# A nanobody against DNA polymerase III subunit beta

Let us begin with the surface that the nanobody covers. Our target is DNA polymerase III subunit beta from the TACK group. Its strands and loops present acidic side chains alongside hydrophobic ones, and a helical stretch offers an isoleucine and a valine. The nanobody meets this surface mainly through CDR2 and CDR3.

Here is the target: MSENSSVLDKLQVPIEVKKALRAFLTRVGEVLGRDVEIYLFGSFARGDWLKDSDLDLIVVSTKFRGLDLGKRYALVRNLLSFRVSVEMLLYTPEEFEEARKRSIVLKDAEEYWVKLR

And here is the starting binder: QVQLVESGGGLVQAGGSLRLSCAASGFTVSRYNMAWFRRAPGKEREFVAAIRRSGGLTYYTDSVKGRFTISRDHAKNTVSLQMNSLRPEDTAVYYCARAKGPDFTRSESSYEYWGQGTRVTVSA

In silico complex, binder last:
């Protein structure tokens, strides 16, 4: 059923981070639709995380079209129910493809990110 | 009022070290993506290093990798650039900058606030 569940199970991250990601992945399809893409990057994707590391996610959705960053964040903020600090980069598919060409963050992350959905 | 004030520049011999500091006021540095740029005589300002507000992610231009380290101090509300193994080509005015948003590029246009700069001169 869930291909992203198998990838998530193989991550070498704290159990509380896994639980938060699993809950998020379950909920995000309901809010943003089946075509949503989710990438994990940063220390949890690289495996060099520390106790207080942020959870770094990229969310790509057509549902972000016409919405400013504040509204996009409002759509997804409550889908993560744990207290770990979270950083989210929120793109439409079109914005994502452009950012992959120019963004320092995405150019670096693309070398190691983990597609969760 | 957002302000960024760089310090720690000076004259140093090749092979030496300097530590630059960027004191921020009007915002908390840990809540923003921060960067160092530099402008060598007769050249355009170029990206040197960045630190994401998500702590542990740092980025460097190739010519400084392994020699420069960007860091931040939440308690002092500063961003620092430790510069080791300095070379004459590192001679420049160094600028601290705050990015406009959660993403950023090597282009100056990704940044909205800048300090006045601190001069670093590396003698042969």

All the structures and binding effects we discuss are computed, and none is measured in a laboratory. Numbering is sequential along each chain, with no antibody scheme. Each candidate is built on the current lead, the best design so far, and compared with it.

## The target helix and the loops around it

Our first candidate combines S54M, F104P and Y111F. Should these changes be made, recognition of the target is predicted to deteriorate sharply. In the starting binder, S54 hydrogen-bonds to target D54 and D56, and Y111 grazes target I104. Binder F104 rests on target I104 and V105, with a backbone-to-backbone hydrogen bond to I104.

The variant cannot be placed reliably, so we can only infer the trouble: methionine lacks serine's hydroxyl, and proline constrains the backbone and has no amide hydrogen. We keep the starting design.

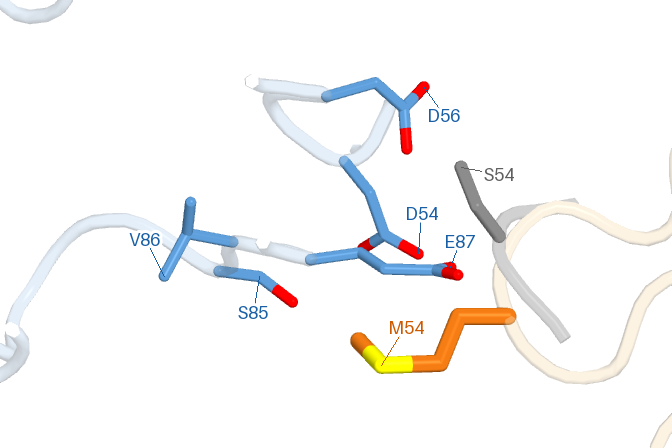
S54M beside target D54, D56 and E87, with the old side chain in gray, the new one in orange and target residues in blue. In every panel, a dashed line is a polar contact in that particular model; some don't hold up in repeat predictions, and the text doesn't count them.

Introduced into the binder, F104M and R106K give an improved predicted affinity. Binder M104 keeps the backbone bond and the packing against target I104 and V105, while K106 lies against target I104 as arginine did. These unchanged contacts do not explain the gain or tell us which change supplies it. This candidate becomes the current lead.

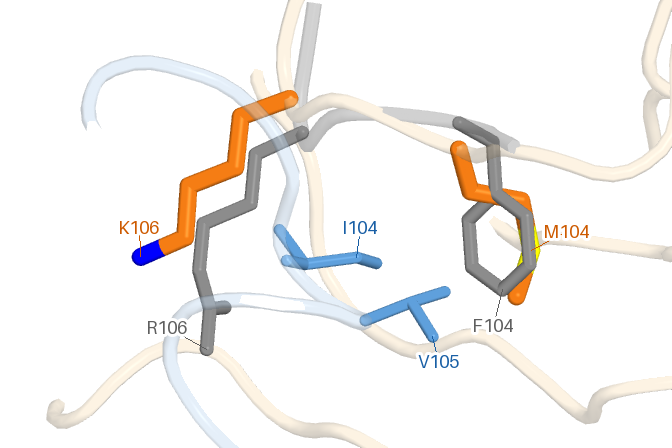
F104M and R106K beside target I104 and V105.

The next pair, L57Y with M104W, is computed to be strongly unfavorable for binding. In the current lead, L57 only brushes target G42, R46 and Y112, while M104 sits on the target helix. No dependable complex emerges. The larger rings may be hard to accommodate, though we cannot single out either, and neither is kept.

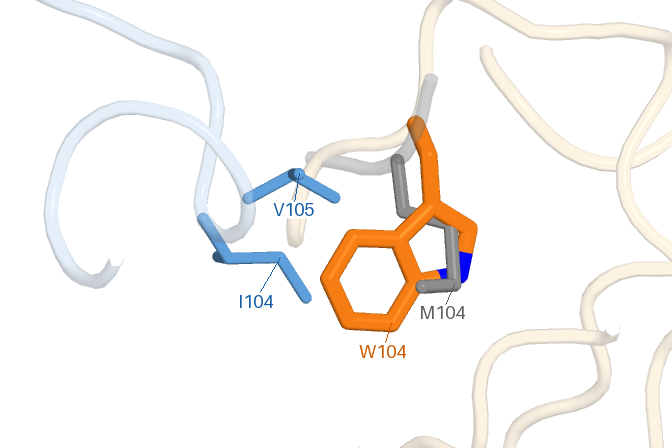
M104W, with the variant laid onto the earlier design's pose, beside target I104 and V105.

The variant with L57T, M104F and Y111F probably binds the target better, according to the calculations. Binder T57 lightly touches target R46 and D108, F104 makes the same contacts as methionine, and position 111 has no persistent contact before or after. The contacts offer no clear cause. All three changes enter the current lead, so both methionine and phenylalanine at 104 have now appeared in improved candidates.

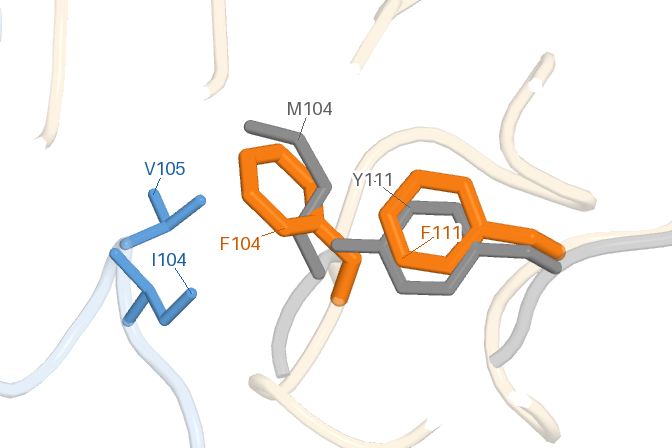
M104F and Y111F with target I104 and V105.

## The acidic patch and its hydrophobic neighbors

In simulations of the complex, the variant with R52W and Y59R binds far less favorably than the current lead. Binder R52 normally lies against target F41 and V105 and forms a salt bridge with D56, while binder Y59 covers target I104, V105 and D108. The new arrangement is uncertain. Plausibly, we remove a useful charge and put another beside hydrophobic groups. The current lead stands.

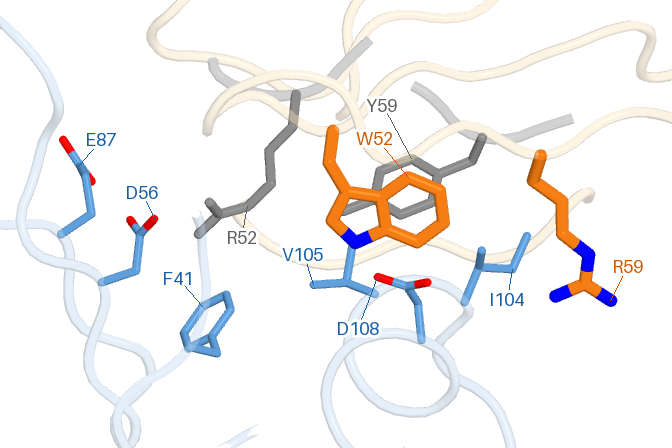
R52W and Y59R among target F41, D56, E87, I104, V105 and D108.

Should P102L and T105S be made, recognition of the target is expected to improve. Where binder P102 touches target L89, leucine reaches both L89 and E87. Binder S105 keeps threonine's contact with target R102.

Now notice the neighbors around target E87: binder R52 gains a salt bridge to it and R53 packs against it, while S54 stops doing so. Leucine may help organize this patch, though its effect is not separated from serine's. We carry both changes forward.

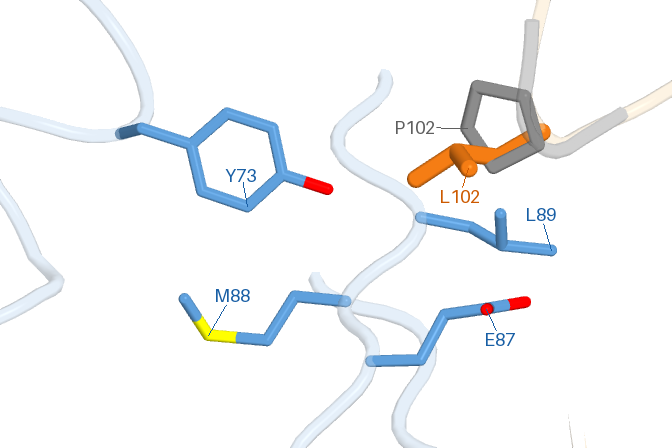
P102L beside target Y73, E87, M88 and L89.

Introduced together, S54G and T57L give a severely compromised predicted affinity. Glycine gives up serine's hydrogen bonds to target D54 and D56, and target E87 loses its bridge to binder R52 and its packing with L102. There are gains: binder L57 meets target F41 and G42, and the backbone of binder G55 bonds to target D54. Apparently these cannot replace what is lost, and we keep the current lead.

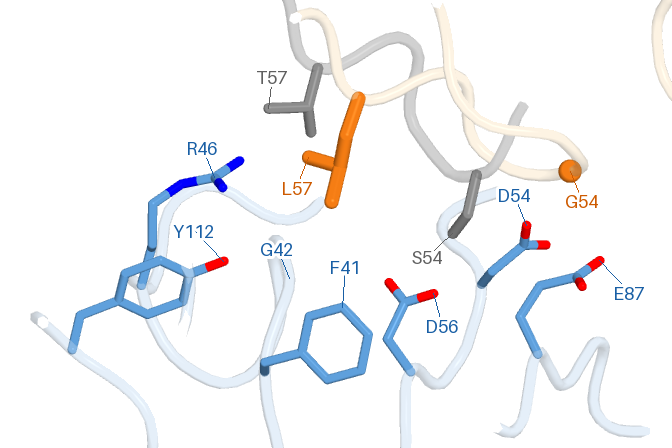
T57L and S54G near target F41, G42, D54, D56 and E87.

The combination of R52I, L102V and K106P is predicted to be highly unfavorable for binding. With no trustworthy structure for it, we reason from the current lead. Isoleucine cannot make the salt bridges from binder R52 to target D56 and E87, valine has less reach toward target E87 and L89, and proline may distort the loop beside target I104. We set it aside.

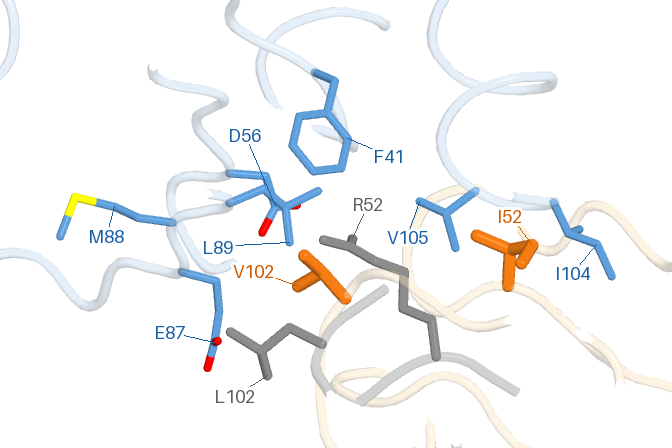
L102V and R52I among target F41, D56, E87, L89 and V105.

The variant with R52N and S54Y probably binds much worse, as modelled. Binder N52 loses arginine's salt bridges and packing, and merely skims target D108. Binder Y54 lies against target F41, D56 and V105 and makes a backbone hydrogen bond with R46, but serine's bonds to the aspartates vanish. Binder L102 also leaves target E87. Aromatic packing seems a poor substitute for polar partners here, so the current lead stays.

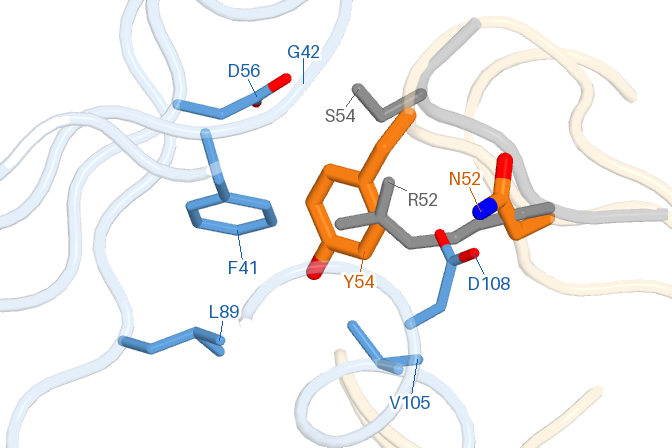
S54Y and R52N, with the old binder laid onto the new pose, near target F41, D56, V105 and D108.

## Polar contacts across CDR2 and CDR3

In simulations, the variant carrying R52W, R53Y and D103F binds much less favorably than the current lead. Binder R52 bridges to target D56 and E87, binder R53 to E87, and binder D103 hydrogen-bonds to target Y91 and S103. The variant has no convincing placement, but bulky neutral rings are unlikely to reproduce those interactions. None of them is retained.

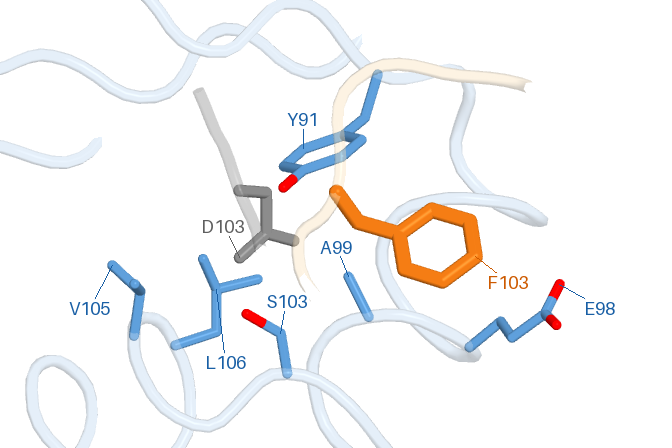
D103F beside target Y91, A99, S103, V105 and L106.

Should we instead make D103I and S105M, predicted recognition deteriorates greatly. Isoleucine's side chain cannot accept hydrogen bonds from target Y91 and S103, and methionine adds bulk where serine meets target R102. Since the binder's arginines are untouched, this stretch of CDR3 seems to matter in its own right, although the new geometry is unresolved. We stay with the current lead.

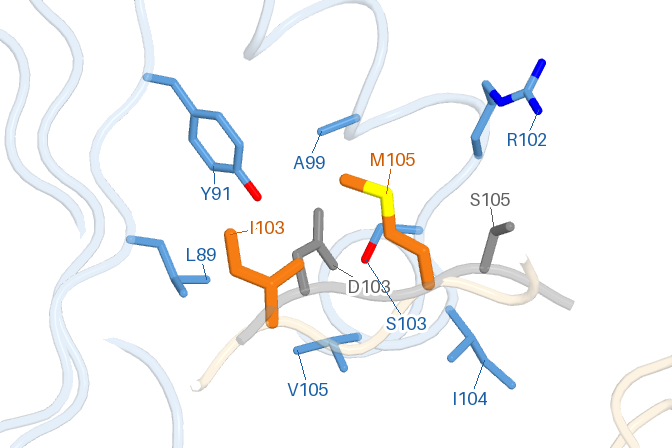
D103I and S105M near target Y91, R102, S103 and I104.

Introduced into the binder, S54G and K106E give a reduced computed affinity. Binder E106 still rests on target I104 despite the reversed charge. G54, however, loses the hydrogen bonds to target D54 and D56, and target E87 loses its bridge to binder R52 and its packing with R53 and L102. That suggests a loosened acidic patch, without clearing glutamate of a role. Neither change goes forward.

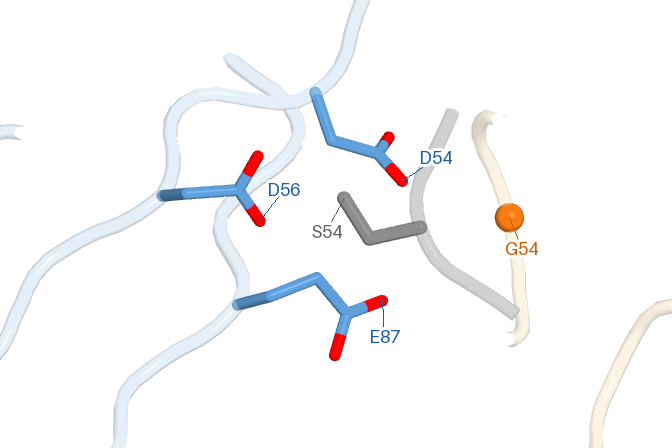
S54G beside target D54, D56 and E87.

R52K together with F104Y is predicted to be very unfavorable for binding. Both changes are conservative, yet no reliable binding mode is found. Lysine keeps the charge but lacks the broad guanidinium group that spans target D56 and E87. Tyrosine adds a hydroxyl to a ring lying on hydrophobic target I104 and V105. Either could be responsible, and the current lead is unchanged.

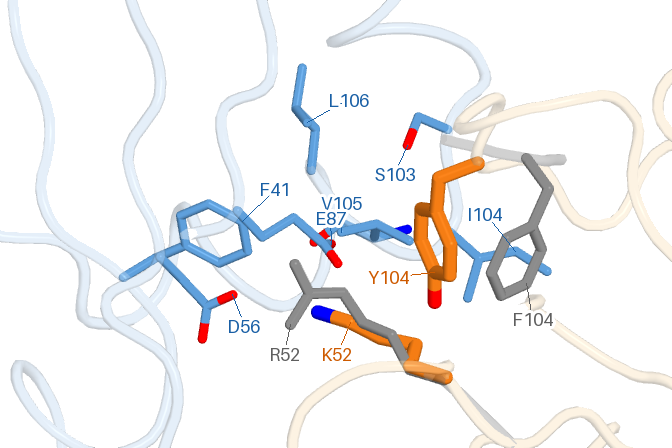
R52K and F104Y, with the variant laid onto the earlier design's pose, near target D56, E87, I104 and V105.

## Between the target strand and helix

The variant with L102W and K106I probably binds far worse, by the prediction. Binder W102 touches target E87 but loses L89, while I106 preserves the contact with target I104. Binder R53 gains a salt bridge to target D54 and stops packing on E87. Tryptophan may be the wrong shape for the space that leucine occupies. We keep neither change.

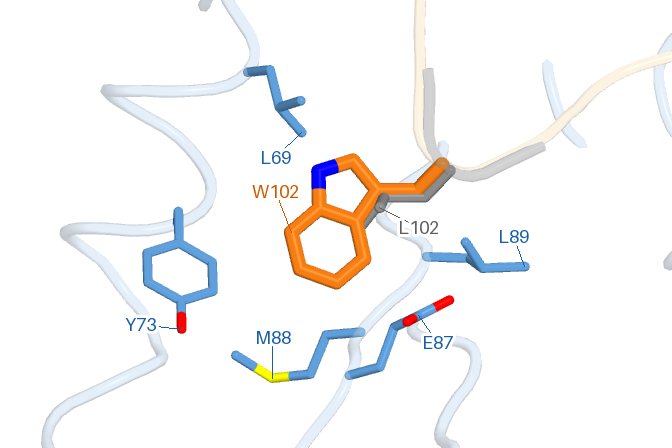
L102W beside target L69, Y73, E87 and L89.

In simulations of the complex, the variant with S54G, G101S and S105D binds far less favorably than the current lead. Binder D105 adds a salt bridge to its packing on target R102, and position 101 still makes no lasting contact. Meanwhile G54 again lacks serine's hydrogen bonds, and binder L102 slips off target E87. A new salt bridge, then, does not guarantee a better candidate, and we pass over this one.

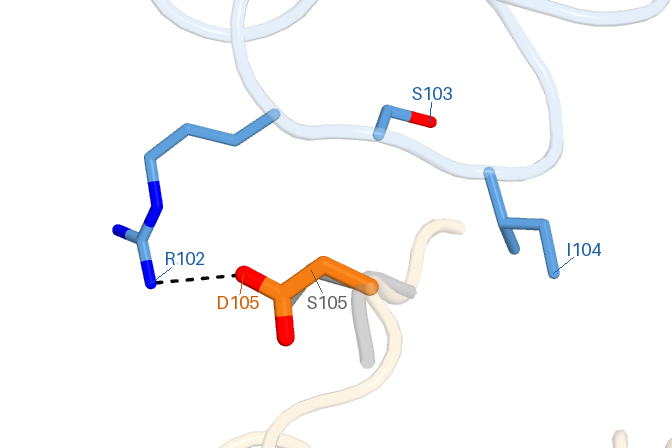
S105D beside target R102, S103 and I104.

Should R53N, L102R and F104S be made, recognition is expected to fall steeply. The modelled placement is too uncertain to read new contacts. Asparagine removes a charge that pairs with target E87, arginine replaces a hydrophobic partner of target L89, and serine removes the ring covering target I104 and V105. Any of these could contribute, and the current lead remains.

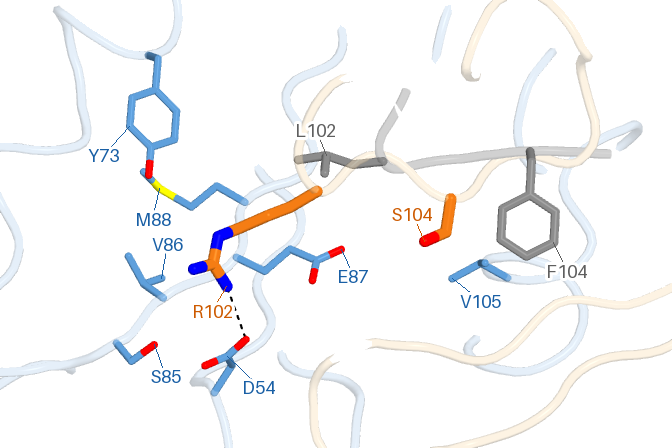
L102R and F104S with target D54, Y73, E87, M88 and V105.

Introduced together, R52H, T57Q and L102P give a greatly weakened predicted affinity. Binder H52 keeps target V105 but loses F41 and the bridges to D56 and E87. Binder P102 retains only target L89, Q57 remains in glancing contact with target R46 and D108, and binder S105 loses target R102. Weaker engagement of the acidic patch is a likely cause. These changes are dropped.

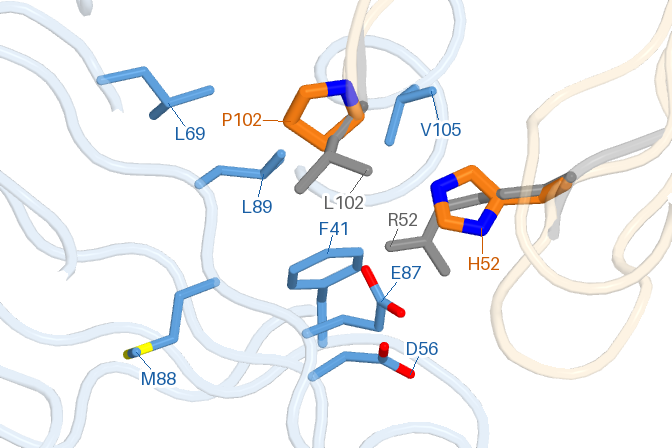
L102P and R52H among target F41, D56, E87, L89 and V105.

## The interface as a whole

The best design in the series is the candidate that brings in P102L and T105S. It differs from the start by L57T, P102L, T105S, R106K and Y111F, and is predicted to bind far better, with a confidently modelled interface.

Its sequence is: QVQLVESGGGLVQAGGSLRLSCAASGFTVSRYNMAWFRRAPGKEREFVAAIRRSGGTTYYTDSVKGRFTISRDHAKNTVSLQMNSLRPEDTAVYYCARAKGLDFSKSESSFEYWGQGTRVTVSA

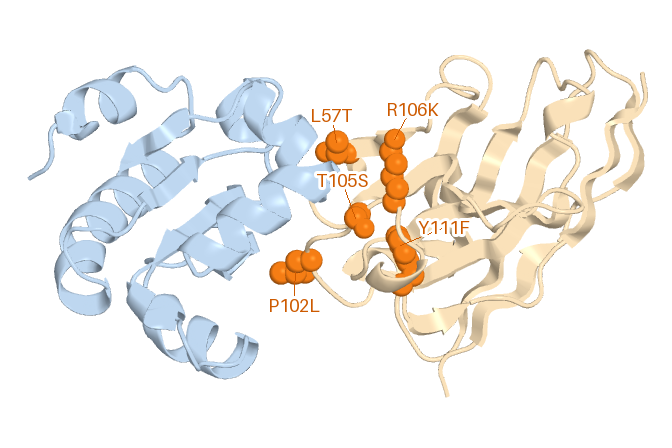
The whole final complex, with the target in pale blue, the binder in pale orange and side chains that differ from the start as orange spheres.

So what does this target want? At the acidic patch, the predictions favor arginine at binder position 52, pairing with target D56 and E87 while lying against F41 and V105. They also favor arginine at 53 for target E87, and a small hydrogen-bond donor, serine, at 54 for target D54 and D56.

In CDR3, they favor leucine at 102 against target E87 and L89, and aspartate at 103 for target Y91 and S103. Position 104 suits phenylalanine or methionine, with a backbone able to bond to target I104. Binder F47, Y59 and K106 surround that same isoleucine, and a small serine at 105 meets target R102. Binder positions 57 and 111 are peripheral in this complex.

The predictions disfavor candidates that replace binder R52, even with lysine, that strip the polar groups from 53, 54 or 103, or that put tryptophan at 102 or 104. Those with proline, serine or tyrosine at 104 also fare poorly. Because every candidate combines changes, these preferences remain inferences, but together they favor preserving the polar network and the hydrophobic cover on the helix before adding contacts elsewhere.